Nanobody design against V-type ATP synthase subunit F

How can a nanobody grip a surface where oily side chains lie right beside charged and polar ones? Burying hydrocarbon away from water is generally favorable, but burying a charge without a partner is costly. This is the problem posed by a site on V-type ATP synthase subunit F from Clostridium thermarum, where helices, strands and loops meet. All structures and binding outcomes here come from prediction, and none has been measured.

Target sequence: MKTFLISDNVDTYVGLRIAGINGIVLHNKDEIEFIMDKLIQDKELGIIILTEKAAAVVQDKLREIKLRSTLPLIVEIPDRHGSYKGKDAMLNYIKDSIGLKI

Starting nanobody: EVQLVESGGGLVQAGGSLRLSCAASGRTYILPLMGWFRQAPGKERTFVARIYLTGGFTYYADSVKGRFTISRDNAKNTVYLQMNSLKPEDTAIYYCAARRIDSKSLDYDYWGQGTQVTVSS

Co-folded model of the target and the binder:
């Protein structure tokens, strides 16, 4: 199951990239929507992760995708990077959000 | 810093093909996006194609879609533009460009010197 990150910031991108998660740093609504359209066409993609700020820019698009009830799953991660004490805490949050344990 | 060097330009007859190369050097790990632009004499520089180096997604201007293909070789830090079915209106200086990972605008932060493509009828 493949995972792809859309981040509004470099720190989150680097943190998840070190954990082996591919991603991109984008800020613009049109580019984020373009990438999301490409990602939803990938049959091997299971999860799109967005930082809260990236998700905020494309809320209408996210709502549209979530209503389809198909893969990929959408996971939004909070902007409070300091609350997660490094990359392992962020990965645990993501795993909990999609129902994966251990 | 990042340096971009284009090559592969030249003179070609209409209907012919060329492949442009853009070699990136320096701190290339900070480049999520590279693209091609062109500037015809007396005209503004216009977008041709871009590739997102993480994920490999591509996007083309309508005027070149189906004729041009952007691709990459991550091992060589090189992006290519394969130009097929060339037309006289494709005559321009072609520029390679790259955007930094931390750039917040649609602008490109690094530019090459350009390579001339001339398509004769």
């Amino acid at each position: 199951m493949k995972t792809f990150l859309i981040s509004d910031n470099v720190d989150t991108y680097v943190g998840l990239r070190i954990a082996g998660i591919n991603g991109i740093v984008l800020h613009n609504k049109d580019e984020i929507e373009f990438i999301m359209d490409k990602l939803i066409q990938d049959k091997e993609l299971g999860i799109i992760i967005l930082t809260e700020k990236a998700a905020a820019v494309v809320q209408d698009k996210l709502r549209e995708i979530k209503l389809r009830s198909t893969l990929p799953l959408i996971v939004e991660i909070p902007d409070r990077h300091g609350s997660y004490k490094g990359k392992d805490a962020m990965l645990n949050y993501i795993k909990d959000s999609i129902g994966l344990k251990i | 810093e990042v340096q971009l060097v284009e090559s592969g330009g030249g003179l070609v007859q209409a209907g012919g093909s060329l492949r442009l190369s853009c070699a990136a050097s320096g701190r290339t790990y900070i480049l999520p996006l590279m693209g091609w632009f062109r500037q015809a004499p007396g005209k503004e520089r216009t977008f041709v194609a871009r590739i997102y180096l993480t994920g490999g997604f591509t996007y083309y201007a309508d005027s070149v879609k189906g004729r041009f293909t952007i691709s990459r070789d991550n091992a060589k830090n090189t992006v290519y533009l394969q130009m097929n079915s060339l037309k006289p209106e494709d005559t321009a200086i072609y520029y390679c460009a790259a955007r930094r990972i931390d750039s917040k605008s649609l602008d490109y932060d690094y530019w090459g010197q350009g390579t001339q493509v001339t398509v004769s009828s």

Residues are numbered sequentially along each chain, without an antibody numbering scheme. The binder initially meets the target through two loops, CDR2 and CDR3. Every swap is made in the binder, and each mutant is compared with the parent sequence, meaning the best design up to that point.

1. Does Y52R, in CDR2, reduce the binder's predicted affinity for the target?

Result: Yes, it reduces it greatly. The binder's Tyr52 lies against the target's Ile24, Phe34 and Ile35 and hydrogen-bonds to its Glu31. With arginine, no reliable bound structure emerges. Although arginine could in principle pair with Glu31, a flexible, charged side chain probably suits the oily neighbors poorly. The parent sequence stays.

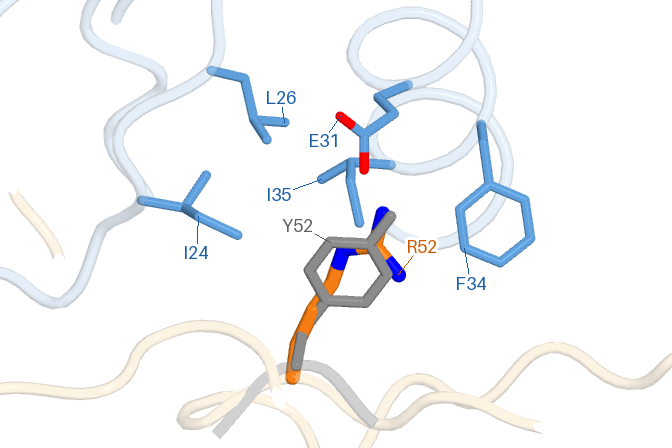
Y52R laid onto the parent's pose near target Ile24, Glu31, Phe34 and Ile35, with the old side chain gray, the new one orange and target residues blue. Each close-up shows one of several predicted models, with close polar atoms joined by dashes; only those that persist from model to model count as bonds in the text.

2. What happens to predicted affinity when S103R is introduced into CDR3?

Result: Affinity rises. The binder's Ser103 makes a backbone hydrogen bond to the target's His27, whereas Arg103 only grazes that residue. Elsewhere, binder Tyr52 now also rests against target Glu31. The benefit may be indirect, since arginine's own contacts do not explain it. S103R joins the parent sequence.

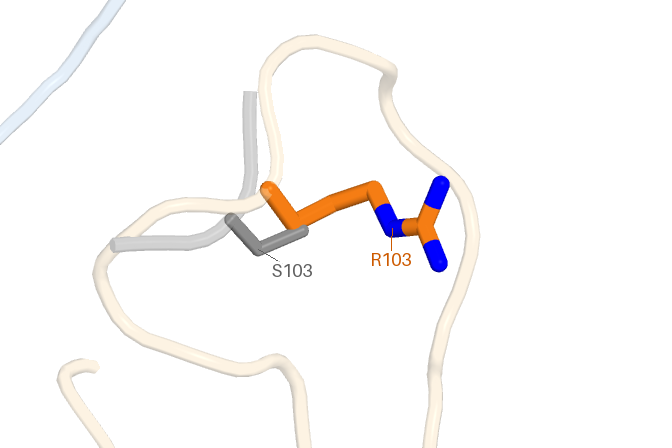
S103R, with no target residue close enough to be drawn.

3. True or false: T54P, in CDR2, strengthens predicted binding to the target.

Result: True, binding improves. The binder's Thr54 touches the target's Phe4 and Gly23 and hydrogen-bonds to the Gly23 backbone. Proline gives up that bond and settles against Gly23 and Ile24, while binder Pro32 in CDR1 also reaches Ile24. Proline's compact ring restricts the backbone and may hold the loop snugly against this target strand. T54P is carried forward.

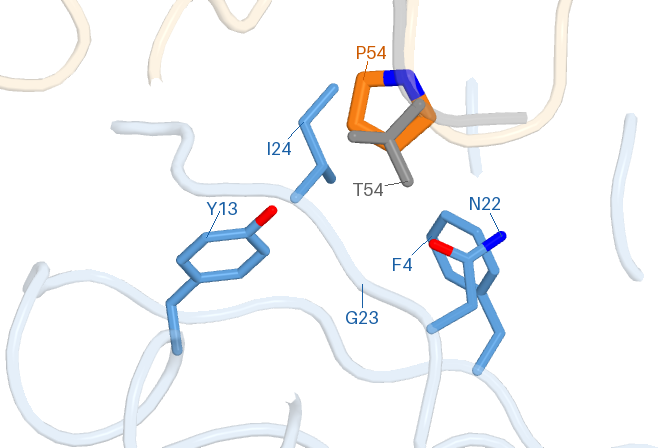
T54P beside target Phe4, Gly23 and Ile24.

4. Does F57D, in CDR2, reduce the binder's predicted affinity?

Result: Yes, by a wide margin. The binder's Phe57 leans on Ile35, Lys38 and Leu39 of a target helix, and the aspartate mutant cannot be placed dependably. The nearby lysine might seem to invite an acid, but this patch appears to need a broad nonpolar surface, which a short carboxylate cannot supply. Phe57 stays.

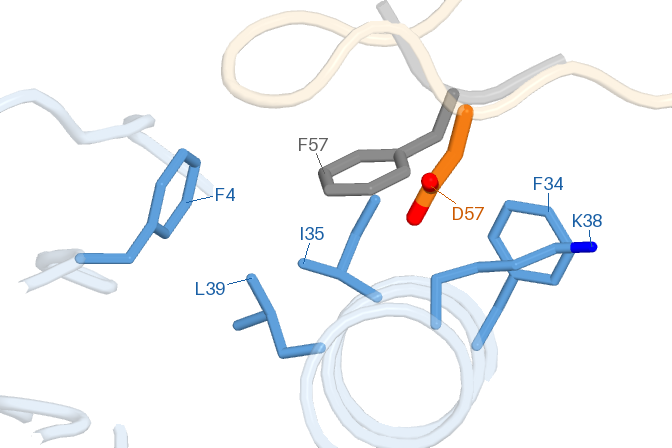
F57D laid onto the parent's pose near target Ile35, Lys38 and Leu39.

5. What happens to predicted affinity when Y52L is introduced?

Result: Affinity falls steeply, and the binding arrangement becomes uncertain. Leucine is oily enough for the target's Ile24, Phe34 and Ile35, but it is shorter than tyrosine and has no hydroxyl to offer Glu31. Hydrophobic character alone seems insufficient here, and the swap is dropped.

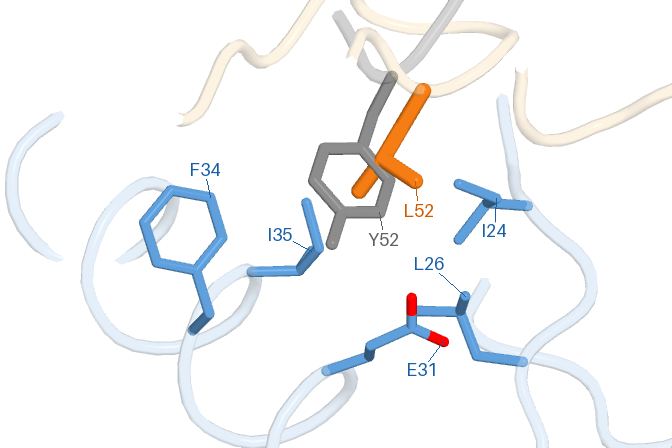
Y52L among target Ile24, Glu31, Phe34 and Ile35.

6. True or false: P54I strengthens predicted binding.

Result: False; binding gets much weaker. Where the binder's Pro54 meets the target's Gly23 and Ile24, isoleucine meets Phe4 and Asn22 instead. Binder Pro32 also loses its hold on Ile24. The bulkier, branched side chain probably keeps the loops from sitting as closely on the strand. Proline is retained.

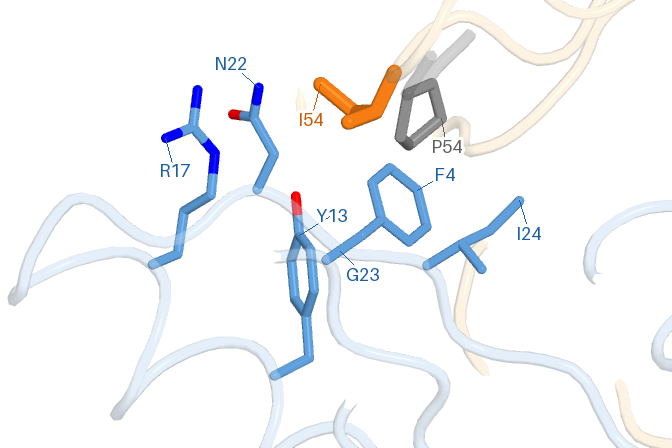
P54I beside target Phe4, Asn22, Gly23 and Ile24.

7. Does R103F reduce the binder's predicted affinity?

Result: Yes, it reduces it sharply. Arginine and phenylalanine both merely brush the target's His27, so the contacts leave the difference unexplained. One possibility is that this largely exposed CDR3 position favors a water-loving side chain over an oily ring with little to cover. Arg103 stays.

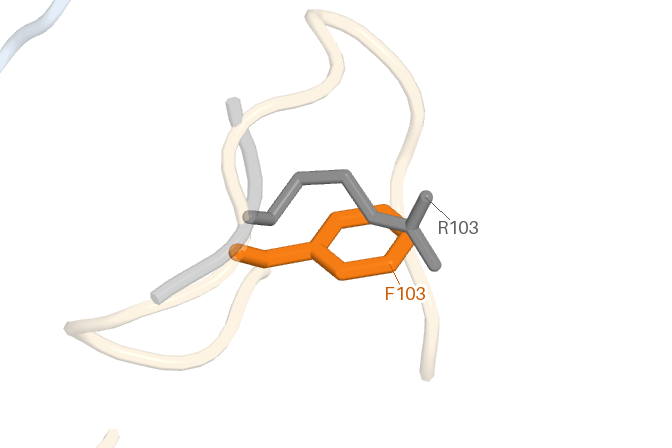
R103F, with no target residue near enough to appear.

8. What happens to predicted affinity when P54V/R99K/I101L is introduced across CDR2 and CDR3?

Result: Affinity falls a long way, with no trustworthy model of the complex. In the parent sequence, Pro54 sits against the target's Gly23 and Ile24, Arg99 forms a salt bridge with its Glu31, and Ile101 nestles among its Val10, Tyr13 and Val25. Lysine preserves charge and leucine preserves oiliness, but all three swaps alter shape. The loss cannot be assigned to any one of them, and none is kept.

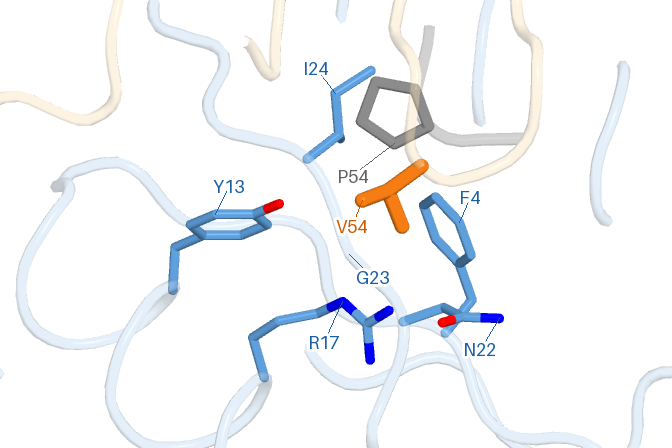
The P54V swap of this mutant, near target Phe4, Asn22, Gly23 and Ile24.

9. True or false: Y52W strengthens predicted binding.

Result: False; binding gets weaker. Tryptophan touches the same target residues as tyrosine, Ile24, Glu31, Phe34 and Ile35, but the hydrogen bond to Glu31 disappears, as does binder Pro32's contact with Ile24. The loss is milder than with arginine or leucine, suggesting that an aromatic ring does part of the job. Tyr52 remains.

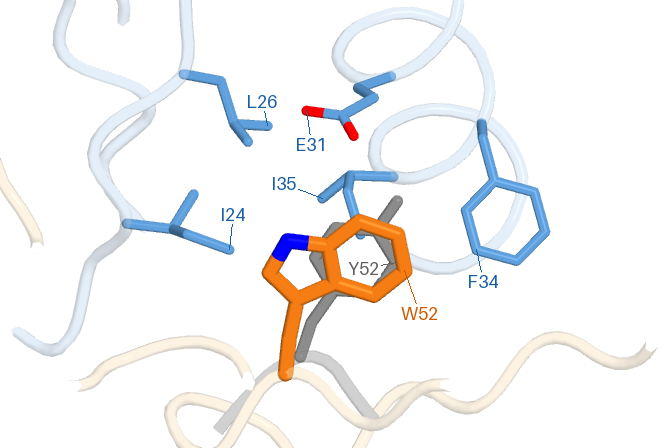
Y52W among target Ile24, Glu31, Phe34 and Ile35.

10. Does Y52V reduce the binder's predicted affinity?

Result: Yes, it reduces it severely, and no convincing bound position is found. Valine is smaller even than leucine. It probably cannot span the gap between the target's Ile24 and the helix carrying Phe34 and Ile35, and its side chain cannot hydrogen-bond to Glu31. The parent sequence is unchanged.

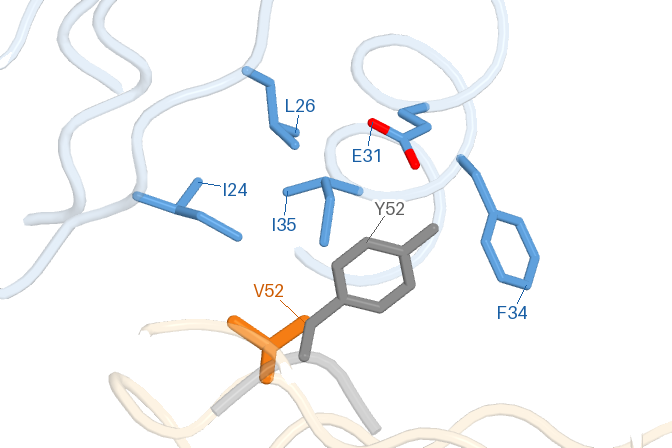
Y52V near target Ile24, Glu31, Phe34 and Ile35.

11. What happens to predicted affinity when I101W is introduced into CDR3?

Result: Affinity falls. The binder's Ile101 fits among the target's Val10, Tyr13 and Val25. Tryptophan keeps both valines, loses Tyr13, and reaches Asn9 and His27, with a backbone hydrogen bond to the latter. The large ring seems to spill toward polar neighbors, and touching more of the target does not ensure a better fit. Ile101 stays.

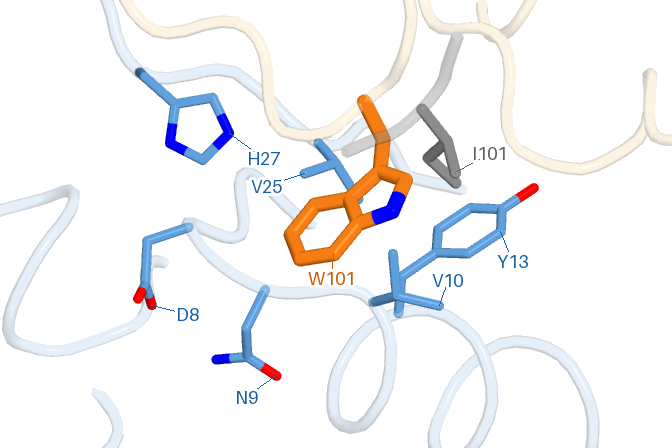
I101W among target Asn9, Val10, Tyr13, Val25 and His27.

12. True or false: D102E, in CDR3, strengthens predicted binding.

Result: False; binding is essentially unchanged. The binder's Asp102 only skims the target's Val10, and glutamate makes no lasting contact. Lengthening an acid at the edge of the interface apparently matters little. The parent sequence keeps Asp102.

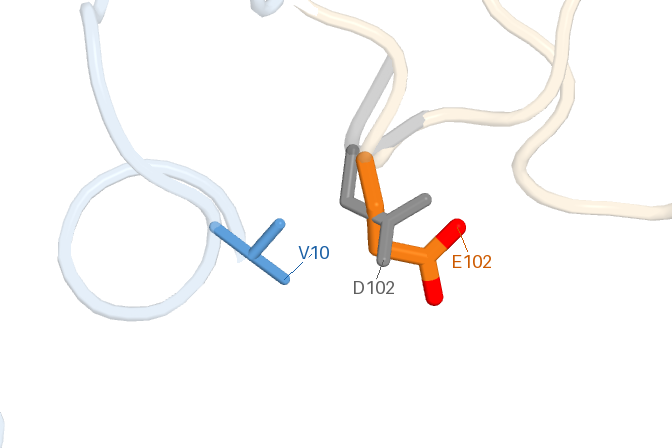
D102E near target Val10.

13. Does Y52P reduce the binder's predicted affinity?

Result: Yes, drastically, leaving the mutant without a credible placement on the target. Proline has neither tyrosine's reach toward target Phe34 and Ile35 nor its hydroxyl for Glu31, and it may distort CDR2. A residue that helps at position 54 need not suit a position two steps away. The swap is discarded.

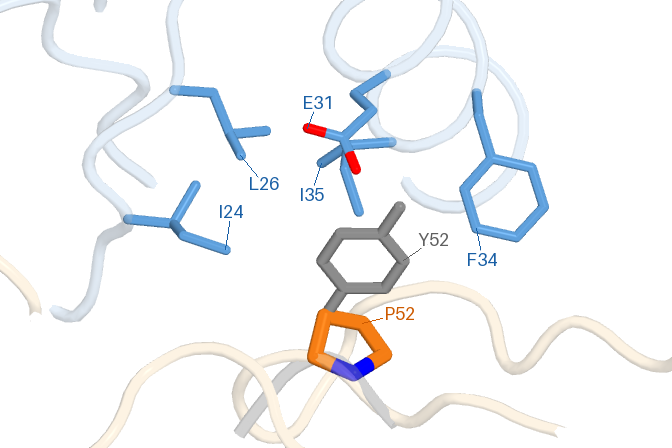
Y52P laid onto the parent's pose near target Ile24, Glu31, Phe34 and Ile35.

14. What happens to predicted affinity when Y29D/I30S/L106H is introduced across CDR1 and CDR3?

Result: Affinity rises. The binder's His106 keeps leucine's contacts with the target's Asn28 and Glu31, and also touches and hydrogen-bonds to its Asp30. Binder Ser105 gains a backbone hydrogen bond to target Asn28, and binder Tyr52 reaches target Leu26. In CDR1, Asp29 grazes target Tyr13 as Tyr29 did, and Ser30 grazes it too, where Ile30 had no consistent contact. Histidine plausibly suits the acidic start of the target helix better than leucine, but the swaps come together, so none can take the credit alone. All three enter the parent sequence.

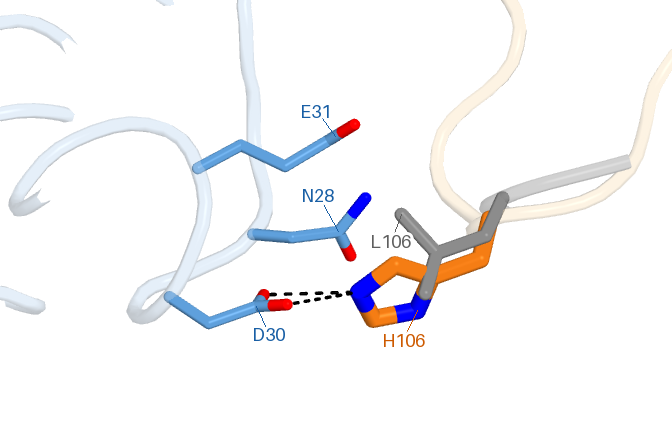
The L106H swap of this mutant, beside target Asn28, Asp30 and Glu31.

15. True or false: K104T, in CDR3, strengthens predicted binding.

Result: False; binding stays about the same. Lysine and threonine both rest against the target's His27, which suggests that this contact needs neither a long side chain nor a positive charge. Lys104 is retained.

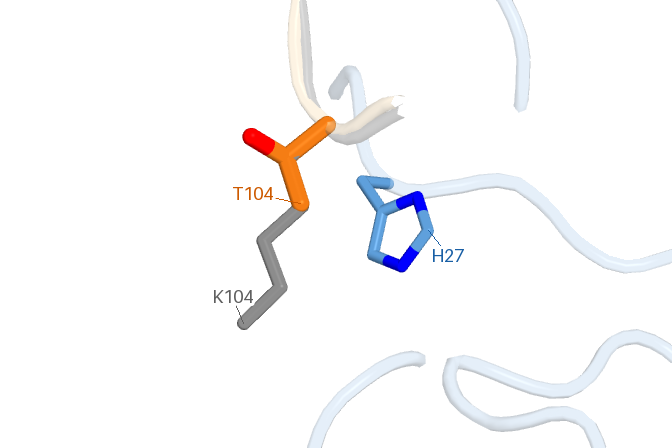
K104T beside target His27.

16. Does P54V, on its own, reduce the binder's predicted affinity?

Result: Yes, it reduces it. The binder's Pro54 now touches the target's Phe4, Gly23 and Ile24. Valine keeps Phe4 but exchanges the other two for Asn22, and binder Tyr52 loses target Leu26. This shift resembles the one with isoleucine, though the penalty is smaller. Threonine, valine and isoleucine all branch close to the backbone, and all seem to seat CDR2 less well than proline, which stays.

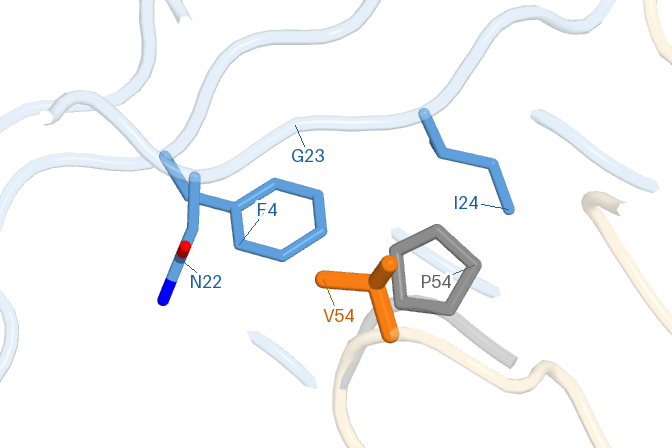
P54V beside target Phe4, Asn22, Gly23 and Ile24.

17. What happens to predicted affinity when Y52M/F57Y/K104H is introduced across CDR2 and CDR3?

Result: Affinity falls heavily. The binder's Met52 still touches the target's Ile24, Glu31, Phe34 and Ile35, but loses Leu26 and the hydrogen bond to Glu31. Tyr57 adds target Phe34 to phenylalanine's contacts with Ile35, Lys38 and Leu39, while His104 meets target His27 as lysine did. Earlier mutants make the loss of Tyr52 the likeliest cause, but this combination does not isolate it. None of the swaps is kept.

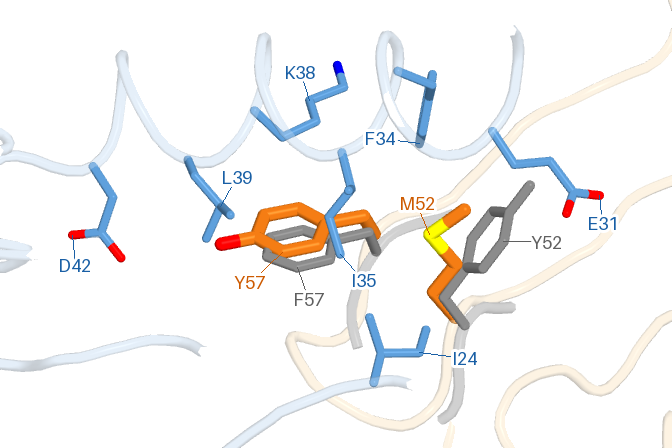
The Y52M/F57Y swaps of this mutant, near target Ile24, Glu31, Phe34, Ile35, Lys38 and Leu39.

18. True or false: R99V, in CDR3, strengthens predicted binding.

Result: False; binding gets far weaker, and the complex cannot be modelled with confidence. The binder's Arg99 forms a salt bridge with the target's Glu31, which short, uncharged valine cannot replace. That acid may be left partly buried without a countercharge. Arg99 stays.

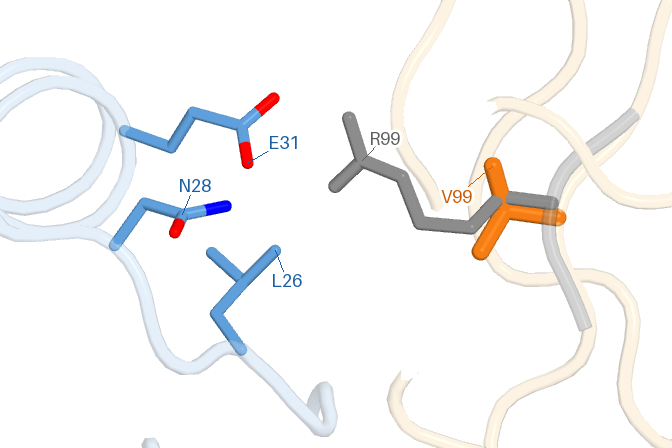
R99V laid onto the parent's pose near target Leu26, Asn28 and Glu31.

The best design overall is mutant 14, carrying Y29D/I30S/T54P/S103R/L106H. It is predicted to bind far better than the starting nanobody, and its interface is modelled with confidence.

Final nanobody: EVQLVESGGGLVQAGGSLRLSCAASGRTDSLPLMGWFRQAPGKERTFVARIYLPGGFTYYADSVKGRFTISRDNAKNTVYLQMNSLKPEDTAIYYCAARRIDRKSHDYDYWGQGTQVTVSS

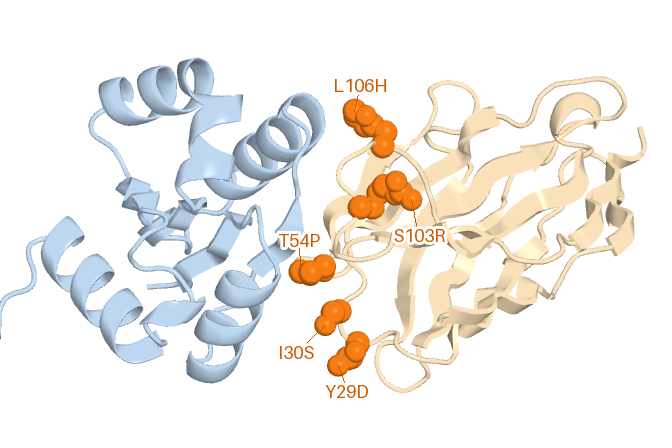
The whole final complex, with the target pale blue, the binder pale orange and side chains that differ from the start as orange spheres.

What does this target want from a binder? The predictions favor a close-fitting nonpolar core with partners for the target's Glu31. Binder Tyr52 serves both needs, setting its ring among target Ile24, Leu26, Phe34 and Ile35 while hydrogen-bonding to Glu31, and Arg99 supplies a long, positive side chain to the same acid. Position 57 favors a nonpolar ring against target Ile35, Lys38 and Leu39, position 54 a compact proline beside the strand at Gly23 and Ile24, and position 101 a medium-sized oily side chain among Val10, Tyr13 and Val25. Binder Pro32 and Tyr59 add contacts with target Ile24 and Phe34, respectively, but remain untested.

At the rim, the predictions favor arginine at binder position 103, for unclear reasons, and the combination that includes His106 beside target Asp30. Positions 102 and 104 tolerate the single swaps tried. The changes to avoid, on this computed evidence, are replacing Tyr52, removing Arg99's charge and reach, and placing an acid at 57, a branched side chain at 54, a bulky ring at 101 or an oily ring at 103.